Antibody design against methylated-DNA--protein-cysteine methyltransferase

The binder covers a largely helical, acid-rich surface of methylated-DNA--protein-cysteine methyltransferase, a DNA repair protein from Actinomycetota, together with the loops beside it. The binder is an antibody Fv. Every structure and binding effect described here comes from computation, and none from measurement.

Target sequence: MVGEFLSRRFRTNWGEGRITIRDGRLVGVELPPLDAETGAEDRRTAGHRVSSDDIWALETWVEALESYFRGERLSWSEDEVPLHDLGVGRFEEAVYSALVLVPAATTVSYGELAAMAGHPRAARAVGNAMASNPVPIVIPCHRVIRADGTLGRYGRDPAWKERLLQHERRFAGKSRSSA

Starting design: VH: EVQLQQSGPELVQPGASVKISCKTSGYSFTLQSIHWVKQSHGKSLEWIGGIYTGSGRASYKQSFKDKATLTVDKSSSTAYMELNSLTSEDSAVYYCATPSGKYWGQGTLVTVSA VL: DILLTQSPAILSVSPGERVSFSCRASQSVDSYLHWFQQRINGSPRLLIEYASRSASGIPSRFSGSGSGTDFTLTINSVESEDIADYYCQQLVNEIITFGSGTKLEIK

Modelled complex:
């Protein structure tokens, strides 16, 4: 029972995504459309038990992501992002730490992010870190673009990068930090 | 260095209300829940309820539903519990805590005396 | 409601002795049981989560075991700083309850 995960769908105007909690911590975010094969549903089936810790964490993160899609929050601060809980390497931690500082409705290039992370020649490795990001939106890989201003690819559905950037631009004046 | 700092002791008369604060630091306030626990003198711990700090939605143990009101102020990273219509049965130490009881406030003594 | 019964109410032991605390649930809580220490005038401190997993920073002399309805907290070699009350807590689904507590005294 220890280490078991709990997942729940969250709603967007473009379909349902899914979050995954393990031991009270966010460990996964999936954008629509969800794979039917891996449909790990809410684990509250008849006779199946979950901890109060996981229930409270699950509802917290579902609300946080639905709030993003309502435009009520567009970014998470560095101390809100569970980098150490993701089991990623030191390079990925450095890249993700730098990336969470990029404001909503703005972008950086792969090369710029590599430099910000302390690895100025590692733009291709940054691209790999973006592709393997377990918690998109919370770690905002959609804000990383090519140096020529083109969006590049994004996960399974390339439309999502443009969609997330447009969403953030629509609401940035309402929730964007002036700092 | 996560810290939950509670407001100081309260000495109040029966029938009054009291509002206890729980200010967090060193930990993100908006992505957690805050739980409240009562401990009467010489007795065990009793869960009162919890509040989602992002949405402000609260959930209560049935026996406390008409006694306690939980709120949050996100701008100050502070959770509050208000206890109403106080009686001697409400005299206790009240704690705030994070999920799993990983971090606890120092406790707030409420004494209800005639 | 799930009732947690802790026994005995008071344990008196000498320094260096092994001591065990018992917590019995009125119905199965699987492994969703935590143990807390509370020293006099102190706040509760998480010792063991999910029946057997030590919390961060907890001395190795503390261990937990059990599942279902019967749970045990063990201190392999009691030290004077272990004088405290000990509580079990169940967290199945939405309901959180605490046991009645066991006071540890050192002779």
């Amino acid at each position: 029972m220890v280490g078991e995960f709990l997942s729940r769908r969250f709603r967007t105007n473009w379909g349902e995504g899914r979050i995954t909690i393990r031991d009270g911590r966010l460990v996964g975010v999936e954008l629509p459309p969800l794979d039917a094969e891996t449909g790990a549903e809410d684990r509250r089936t008849a006779g199946h038990r979950v901890s109060s810790d996981d229930i409270w964490a699950l509802e917290t993160w579902v609300e946080a992501l639905e709030s993003y899609f309502r435009g009520e929050r567009l970014s998470w601060s560095e101390d809100e992002v569970p980098l150490h809980d993701l089991g990623v390497g030191r390079f990925e931690e450095a890249v993700y730490s730098a990336l969470v500082l990029v404001p909503a409705a703005t972008t950086v290039s792969y090369g710029e992010l590599a430099a910000m992370a302390g690895h100025p020649r590692a733009a291709r490795a940054v691209g790999n870190a973006m592709a393997s990001n377990p918690v998109p939106i919370v770690i905002p890989c959609h804000r990383v673009i090519r140096a020529d201003g083109t969006l590049g690819r994004y996960g399974r559905d390339p439309a999502w990068k443009e969609r997330l950037l447009q969403h953030e631009r629509r609401f940035a004046g309402k929730s964007r930090s002036s700092a | 260095e996560v810290q939950l700092q509670q407001s100081g002791p309260e000495l109040v008369q029966p029938g009054a209300s009291v509002k206890i604060s729980c200010k967090t630091s060193g930990y993100s306030f908006t992505l957690q829940s805050i739980h409240w626990v009562k401990q009467s003198h010489g007795k065990s711990l009793e869960w009162i309820g919890g509040i989602y700090t992002g949405s402000g939605r609260a959930s209560y143990k049935q026996s406390f539903k008409d006694k306690a009101t939980l709120t949050v102020d996100k701008s100050s990273s502070t959770a509050y519990m208000e206890l109403n219509s106080l009686t001697s049965e409400d005299s206790a130490v009240y704690y705030c805590a994070t999920p799993s009881g990983k971090y606890w406030g120092q406790g707030t003594l409420v004494t209800v005396s005639a | 409601d799930i009732l947690l019964t802790q026994s005995p109410a008071i344990l008196s032991v000498s320094p260096g002795e092994r001591v065990s605390f018992s917590c019995r649930a009125s119905q199965s809580v699987d492994s969703y049981l935590h143990w807390f220490q509370q020293r006099i005038n102190g706040s509760p401190r998480l010792l063991i989560e999910y029946a057997s997993r030590s919390a961060s920073g907890i001395p190795s002399r503390f261990s937990g075991s059990g599942s279902g309805t019967d749970f045990t907290l063990t201190i392999n070699s009691v030290e004077s700083e272990d004088i405290a009350d000990y509580y079990c807590q169940q967290l199945v689904n939405e309901i959180i309850t605490f046991g009645s507590g066991t006071k540890l005294e050192i002779k």

Numbering is sequential along each chain and follows no antibody scheme. Binder residues are marked heavy or light, and all others belong to the target. At the start, the heavy chain surrounds target W56 and reaches E59, R73 and E80, while the light chain follows the stretch from R49 to D53 and reaches D23. Each round modifies the incumbent, the best design so far.

Round 1. The thing to know about S to G at heavy position 28, H to F at heavy 35 and Y to G at light 32 is that together they greatly weaken the predicted interaction. In the incumbent, heavy S28 hydrogen-bonds to target E80, heavy H35 rests against W56, and light Y32 covers R49, V50 and S51. The variant cannot be placed reliably, so its contacts are unknown. The glycines plausibly remove contact surface and loosen their loops. The starting design stays.

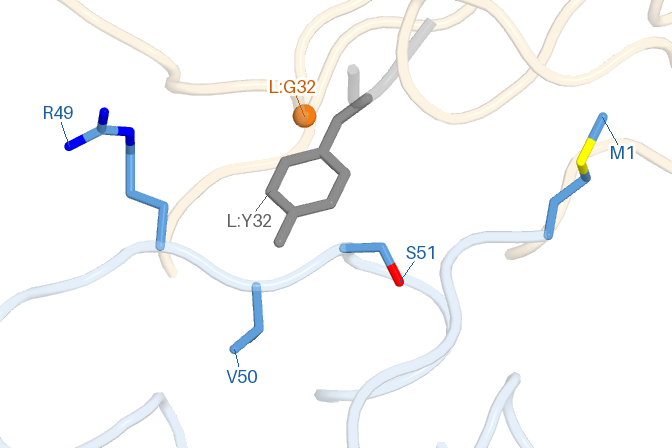
Y to G at light 32 near target R49, V50 and S51, with the old side chain gray, the new one orange and target residues blue. Only one of the repeated predictions is pictured each time, with dashes for its possible hydrogen bonds; the text goes by what most predictions agree on, which may be fewer bonds.

Round 2. Consider P to N at heavy position 99 and S to R at light 31. Relative to the incumbent, predicted affinity is raised. Light S31 has no steady partner, whereas the longer, positive arginine forms a salt bridge with target D23. Heavy 99 gives up a marginal contact with D53, and a few contacts with V2 and D53 disappear elsewhere. The bridge is a likely contributor, though neither replacement is tested alone. Both are carried forward.

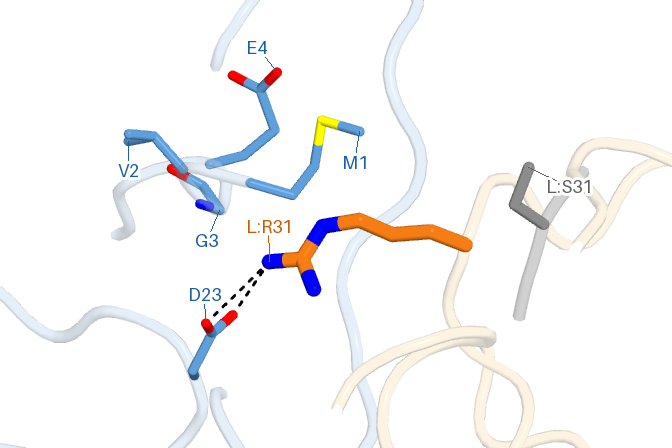
S to R at light 31, with target M1 through E4 and D23.

Round 3. In summary, for S to D at light position 28, Y to F at light 32 and E to Y at light 94, predicted binding stays about level. Light D28 exchanges a backbone hydrogen bond to target R49 for a salt bridge. Light F32 still covers R49 through S51 but loses the bond to the R49 backbone, and light 94 shifts from W56 to I55. Gains and losses may cancel, and the incumbent stays.

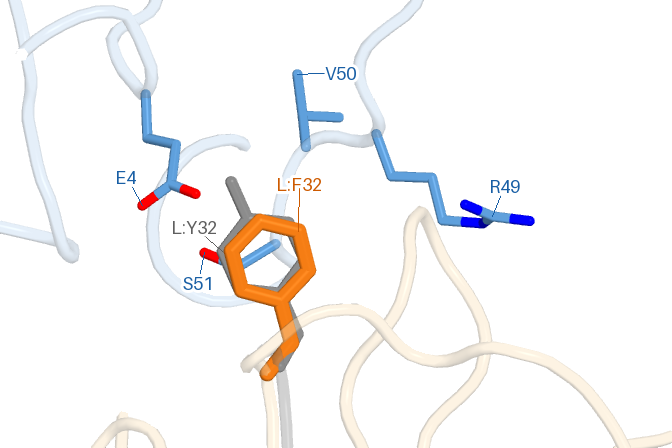
Y to F at light 32, with target E4, R49, V50 and S51.

Round 4. The thing to know about S to T at light position 28, Y to W at light 32 and N to G at light 93 is that they leave the modelled interaction much as it is. Light T28 only grazes target R49. Light W32 lies along R49 through S51 without tyrosine's hydrogen bond, which again suggests that this bond is dispensable. Light G93 keeps the backbone pairing with V50 but loses that with S52. None is kept.

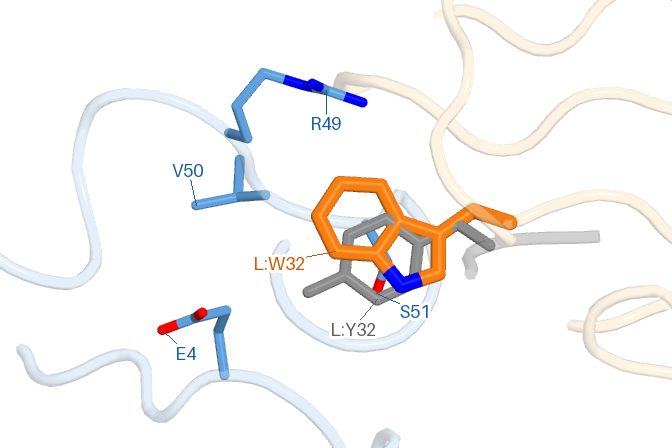
Y to W at light 32, with target E4, R49, V50 and S51.

Round 5. Consider L to E at heavy position 31, E to Y at light 49 and V to Y at light 92. Predicted affinity falls far below the incumbent's. Beforehand, heavy L31 sits against target T60, W61 and E80, light E49 skims R25, and light V92 meets R49. No dependable complex emerges afterward. A glutamate beside E80 could be repelled, but the other replacements may share the blame. All are dropped.

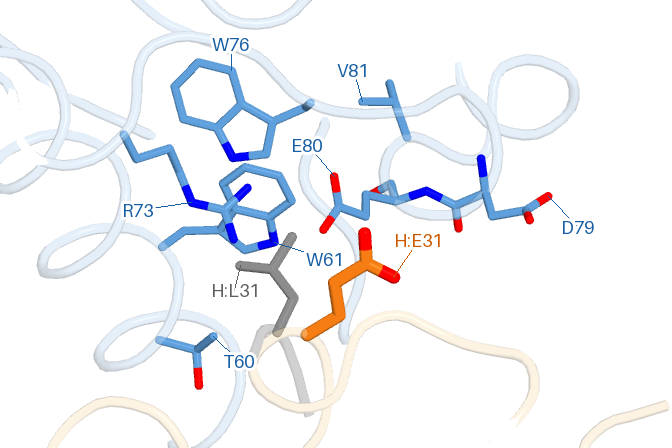
L to E at heavy 31, overlaid on the earlier design's pose, with target T60, W61, W76 and E80.

Round 6. For Y to F at heavy position 52, R to G at light 31 and L to K at light 91, the direction of predicted binding is steeply downward. The replacements remove the hydroxyl that bonds to target E59 and the arginine that pairs with D23. They also put a charge on a residue whose backbone pairs with S52. Burying that lysine may be costly, although the variant's placement is too uncertain to tell. The incumbent holds.

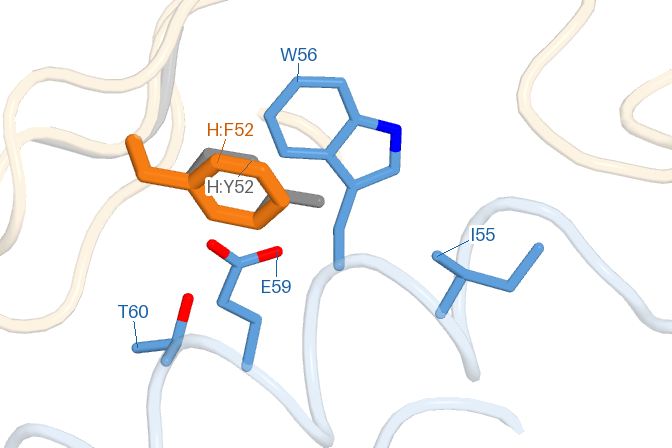
Y to F at heavy 52, with target I55, W56, E59 and T60.

Round 7. The thing to know about Y to F at light position 50, L to N at light 91 and N to L at light 93 is that they severely weaken the computed interaction. In the incumbent, light Y50 hydrogen-bonds to target D53, while light L91 and light N93 pair with the backbone around S52. Side chains can influence such pairing through loop shape, but no trustworthy structure shows whether that happens here. The set is discarded.

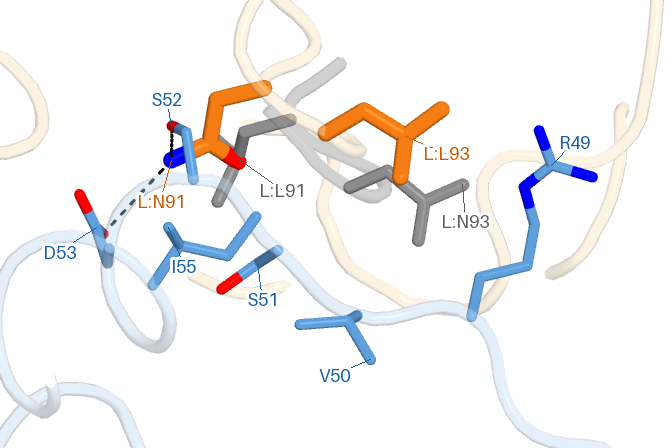
N to L at light 93 and L to N at light 91, with target R49 through D53 and I55.

Round 8. Consider Q to E at light position 27 and Y to F at light 50. Relative to the incumbent, expected affinity is lowered. Light E27 turns a hydrogen bond with target R49 into a salt bridge. Light F50 remains against D23 and D53 but cannot hydrogen-bond to D53. The missing hydroxyl is the likelier cause, since a bare ring offers these acidic neighbors no donor, though the pair does not isolate it. Neither is kept.

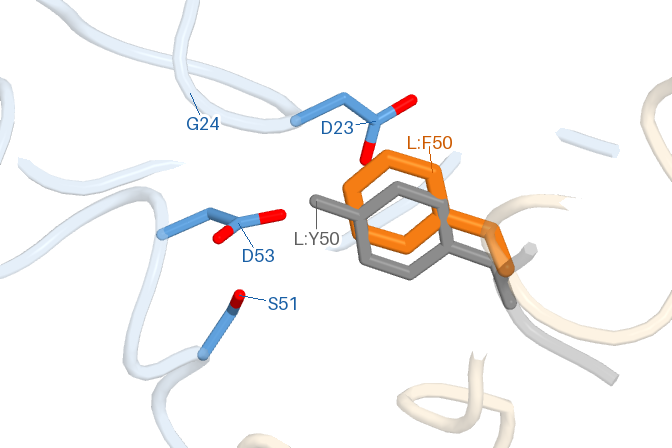
Y to F at light 50, with target D23, G24, S51 and D53.

Round 9. In summary, S to E at light position 28 and R to H at light 31 move predicted binding in no clear direction. Light E28 touches target R49 without the former backbone hydrogen bond, and light H31 scarcely reaches D23. The lost salt bridge may be offset elsewhere, as light D30 pairs with R49 and both heavy N99 and light L91 engage D53. The incumbent remains.

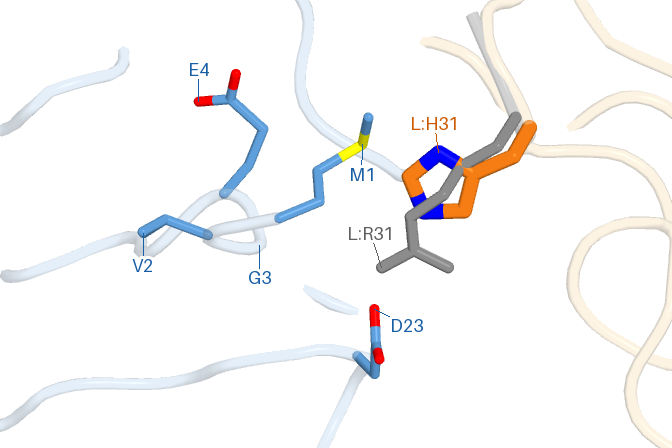
R to H at light 31, with target M1 through E4 and D23.

Round 10. The thing to know about T to R at heavy position 30, Y to N at heavy 52 and R to D at light 53 is that they leave the predicted interaction roughly unchanged. Heavy N52 stays against target W56 and bonds to T60 instead of E59. Heavy R30 and light D53 trade favorable contacts for like-charge encounters with R73 and D23, respectively. New contacts at S51 and D53 do not fully explain this tolerance. Nothing is carried forward.

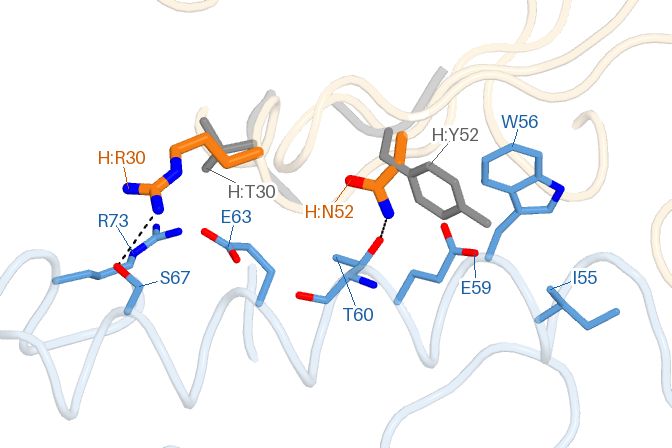
Y to N at heavy 52 and T to R at heavy 30, with target W56, E59, T60 and R73.

Round 11. Consider Y to R at heavy position 52 and R to S at light 31. Modelled affinity drops below the incumbent's. Heavy R52 still contacts target W56 and E59, now with a salt bridge to E59, while light S31 loses the bridge to D23. That loss may outweigh the gain, or flexible arginine may suit the surface beside W56 less well than tyrosine. Both are dropped.

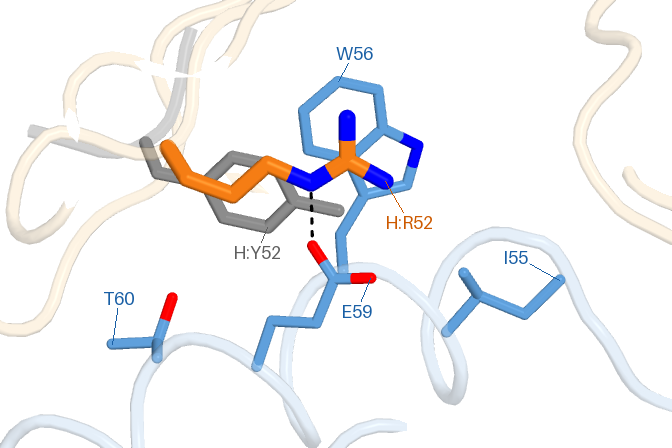
Y to R at heavy 52, with target I55, W56, E59 and T60.

Round 12. For G to N at heavy position 50, Y to L at light 50 and V to S at light 92, predicted binding heads sharply downward. In the incumbent, heavy G50 lies just within reach of target W56, light Y50 engages D23 and D53, and light V92 meets R49. The new arrangement is unresolved. Crowding at W56 and loss of the tyrosine's ring and hydroxyl are both plausible causes. The incumbent stands.

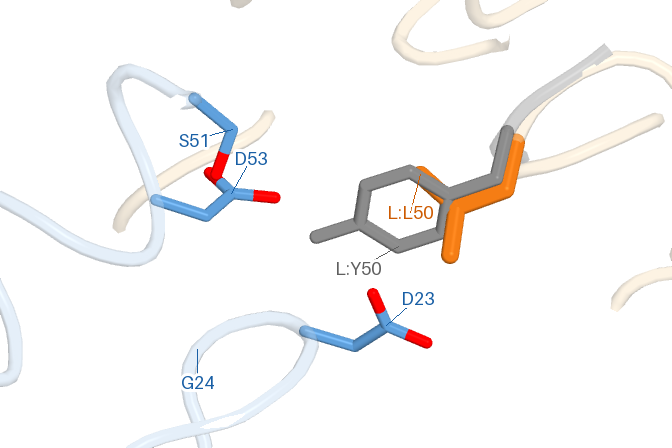
Y to L at light 50, overlaid on the earlier design's pose, with target D23, G24, S51 and D53.

Round 13. The thing to know about L to N at heavy position 31, L to F at light 91 and I to V at light 95 is that they strengthen the predicted interaction. Heavy 31 moves from target T60, W61 and E80 to lie against R73 and hydrogen-bond to W76. Light F91 keeps its backbone pairing with S52, adds another bond there and spreads over S51 and D53. Light 95 has no steady contact either way. Elsewhere, heavy S55 bonds to E63, heavy N99 bonds to the D53 backbone, heavy Y52 loses its bond to E59, and light Y50 redirects its bond from D53 to the G24 backbone. A neutral amide and a broader ring may each fit better, but the credit cannot be divided. All three join the incumbent.

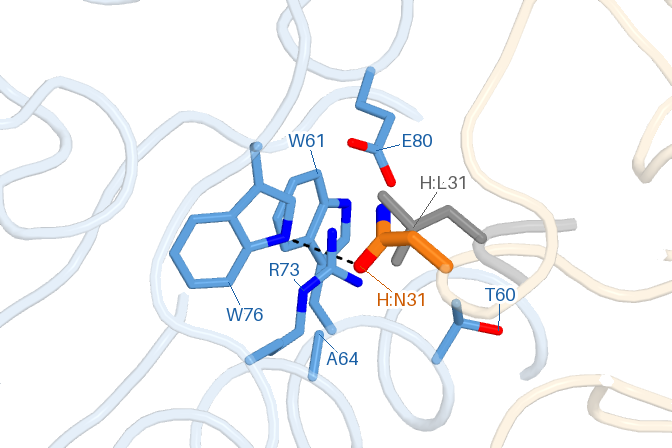
L to N at heavy 31, with target T60, W61, R73, W76 and E80.

Round 14. Consider G to W at heavy position 50, I to L at heavy 51 and N to P at heavy 99. Relative to the incumbent, predicted affinity is greatly lowered. Heavy G50 and heavy I51 only brush target W56, and proline cannot donate a hydrogen bond to the D53 backbone as asparagine can. The variant has no reliable placement. As in round 12, heavy 50 may lack room for a side chain. None is kept.

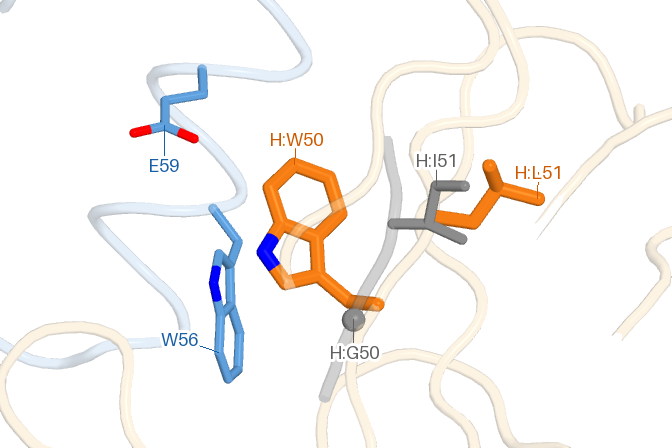
G to W at heavy 50 and I to L at heavy 51, with target W56 and E59.

Round 15. In summary, for K to R at heavy position 102, Y to D at light 32 and I to P at light 96, the direction of predicted binding is upward. Heavy R102 reaches target R25, which lysine does not, despite their like charges. Light D32 keeps contact with S51, gives up E4 and V50, and sits near the similarly charged D54. Light 96 stays at the fringe of S52. These contacts explain the gain poorly. It may arise elsewhere, as heavy Y27 meets E80, heavy S28 bonds to R73 and light R31 bonds to the M1 backbone, although further contacts with R49 and V50 are lost. All three are carried forward.

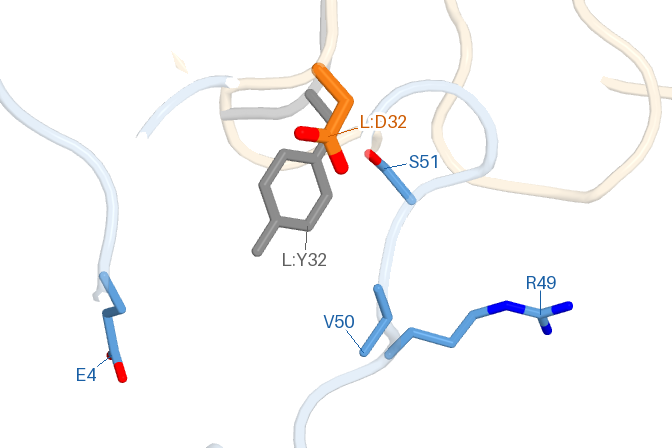
Y to D at light 32, with target E4, R49, V50 and S51.

Round 16. The thing to know about G to R at heavy position 26 and Y to R at heavy 52 is that they weaken the computed interaction. Heavy R26 loses glycine's faint contact with target S77 and D79. Heavy R52 adds salt bridges to E59 and E63, but heavy R57 loses its own bridge to E59 and heavy S55 loses a backbone bond to E63. The new arginine may simply displace existing partners. The incumbent stays.

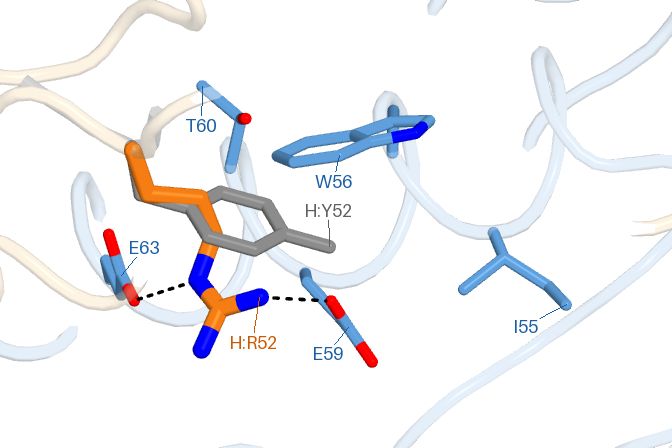
Y to R at heavy 52, with target W56, E59, T60 and E63.

Round 17. Consider G to V at heavy position 26, S to W at heavy 33 and S to W at heavy 55. Expected affinity falls far below the incumbent's. Beforehand, heavy G26 skirts target S77 and D79, heavy S33 nestles against W56, and heavy S55 hydrogen-bonds to E63. Tryptophans probably overcrowd sites that suit serine, though no credible complex is available to confirm it. The replacements are dropped.

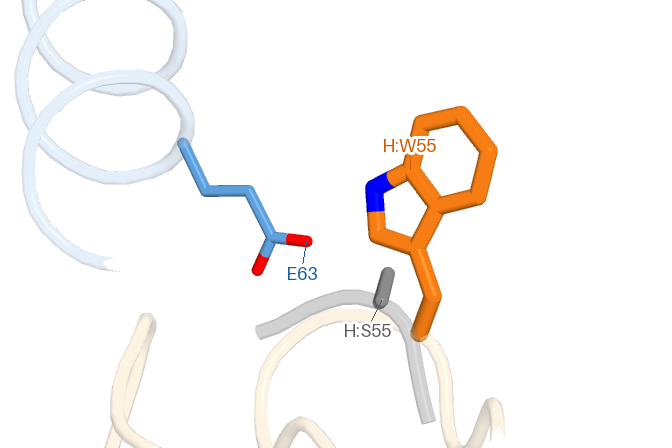
S to W at heavy 55, overlaid on the earlier design's pose, with target E63.

The best design overall is the incumbent from round 15, which combines the replacements of rounds 2, 13 and 15. It is predicted to bind far better than the start, and its interface is modelled with confidence.

Final design: VH: EVQLQQSGPELVQPGASVKISCKTSGYSFTNQSIHWVKQSHGKSLEWIGGIYTGSGRASYKQSFKDKATLTVDKSSSTAYMELNSLTSEDSAVYYCATNSGRYWGQGTLVTVSA VL: DILLTQSPAILSVSPGERVSFSCRASQSVDRDLHWFQQRINGSPRLLIEYASRSASGIPSRFSGSGSGTDFTLTINSVESEDIADYYCQQFVNEVPTFGSGTKLEIK

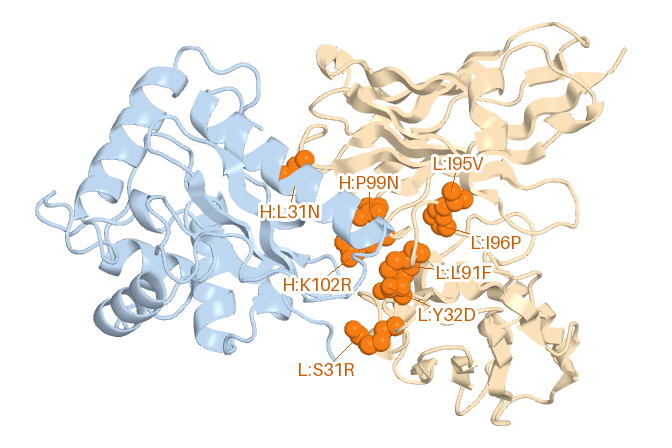
The whole final complex, with the target pale blue, the binder pale orange and side chains that differ from the start as orange spheres.

On the heavy chain, the predictions favor a close fit around target W56, supplied by heavy S33, heavy H35, heavy Y52 and heavy S59, with glycine at heavy 50. Heavy S55 and heavy R57 give E63 and E59 polar partners. Neutral amides suit heavy 31, beside R73 and W76, and heavy 99, at the D53 backbone.

On the light chain, they favor arginines at light 31 and light 53 facing target D23, although each can be lost without a clear cost in some combinations. They also favor a hydroxyl-bearing ring at light 50, a broad hydrophobic ring at light 91, and backbone bonds from light 91 and light 93 to S52. Light 32 need not be aromatic.

The predictions argue against added bulk at heavy 33, heavy 50 and heavy 55, an acid at heavy 31, arginine at heavy 52, lysine or asparagine at light 91, and removal of the light Y50 hydroxyl. Each preference is inferred from replacements made in groups. An extra salt bridge is no guarantee of better predicted binding on this acidic surface, especially when it comes at the expense of an existing contact.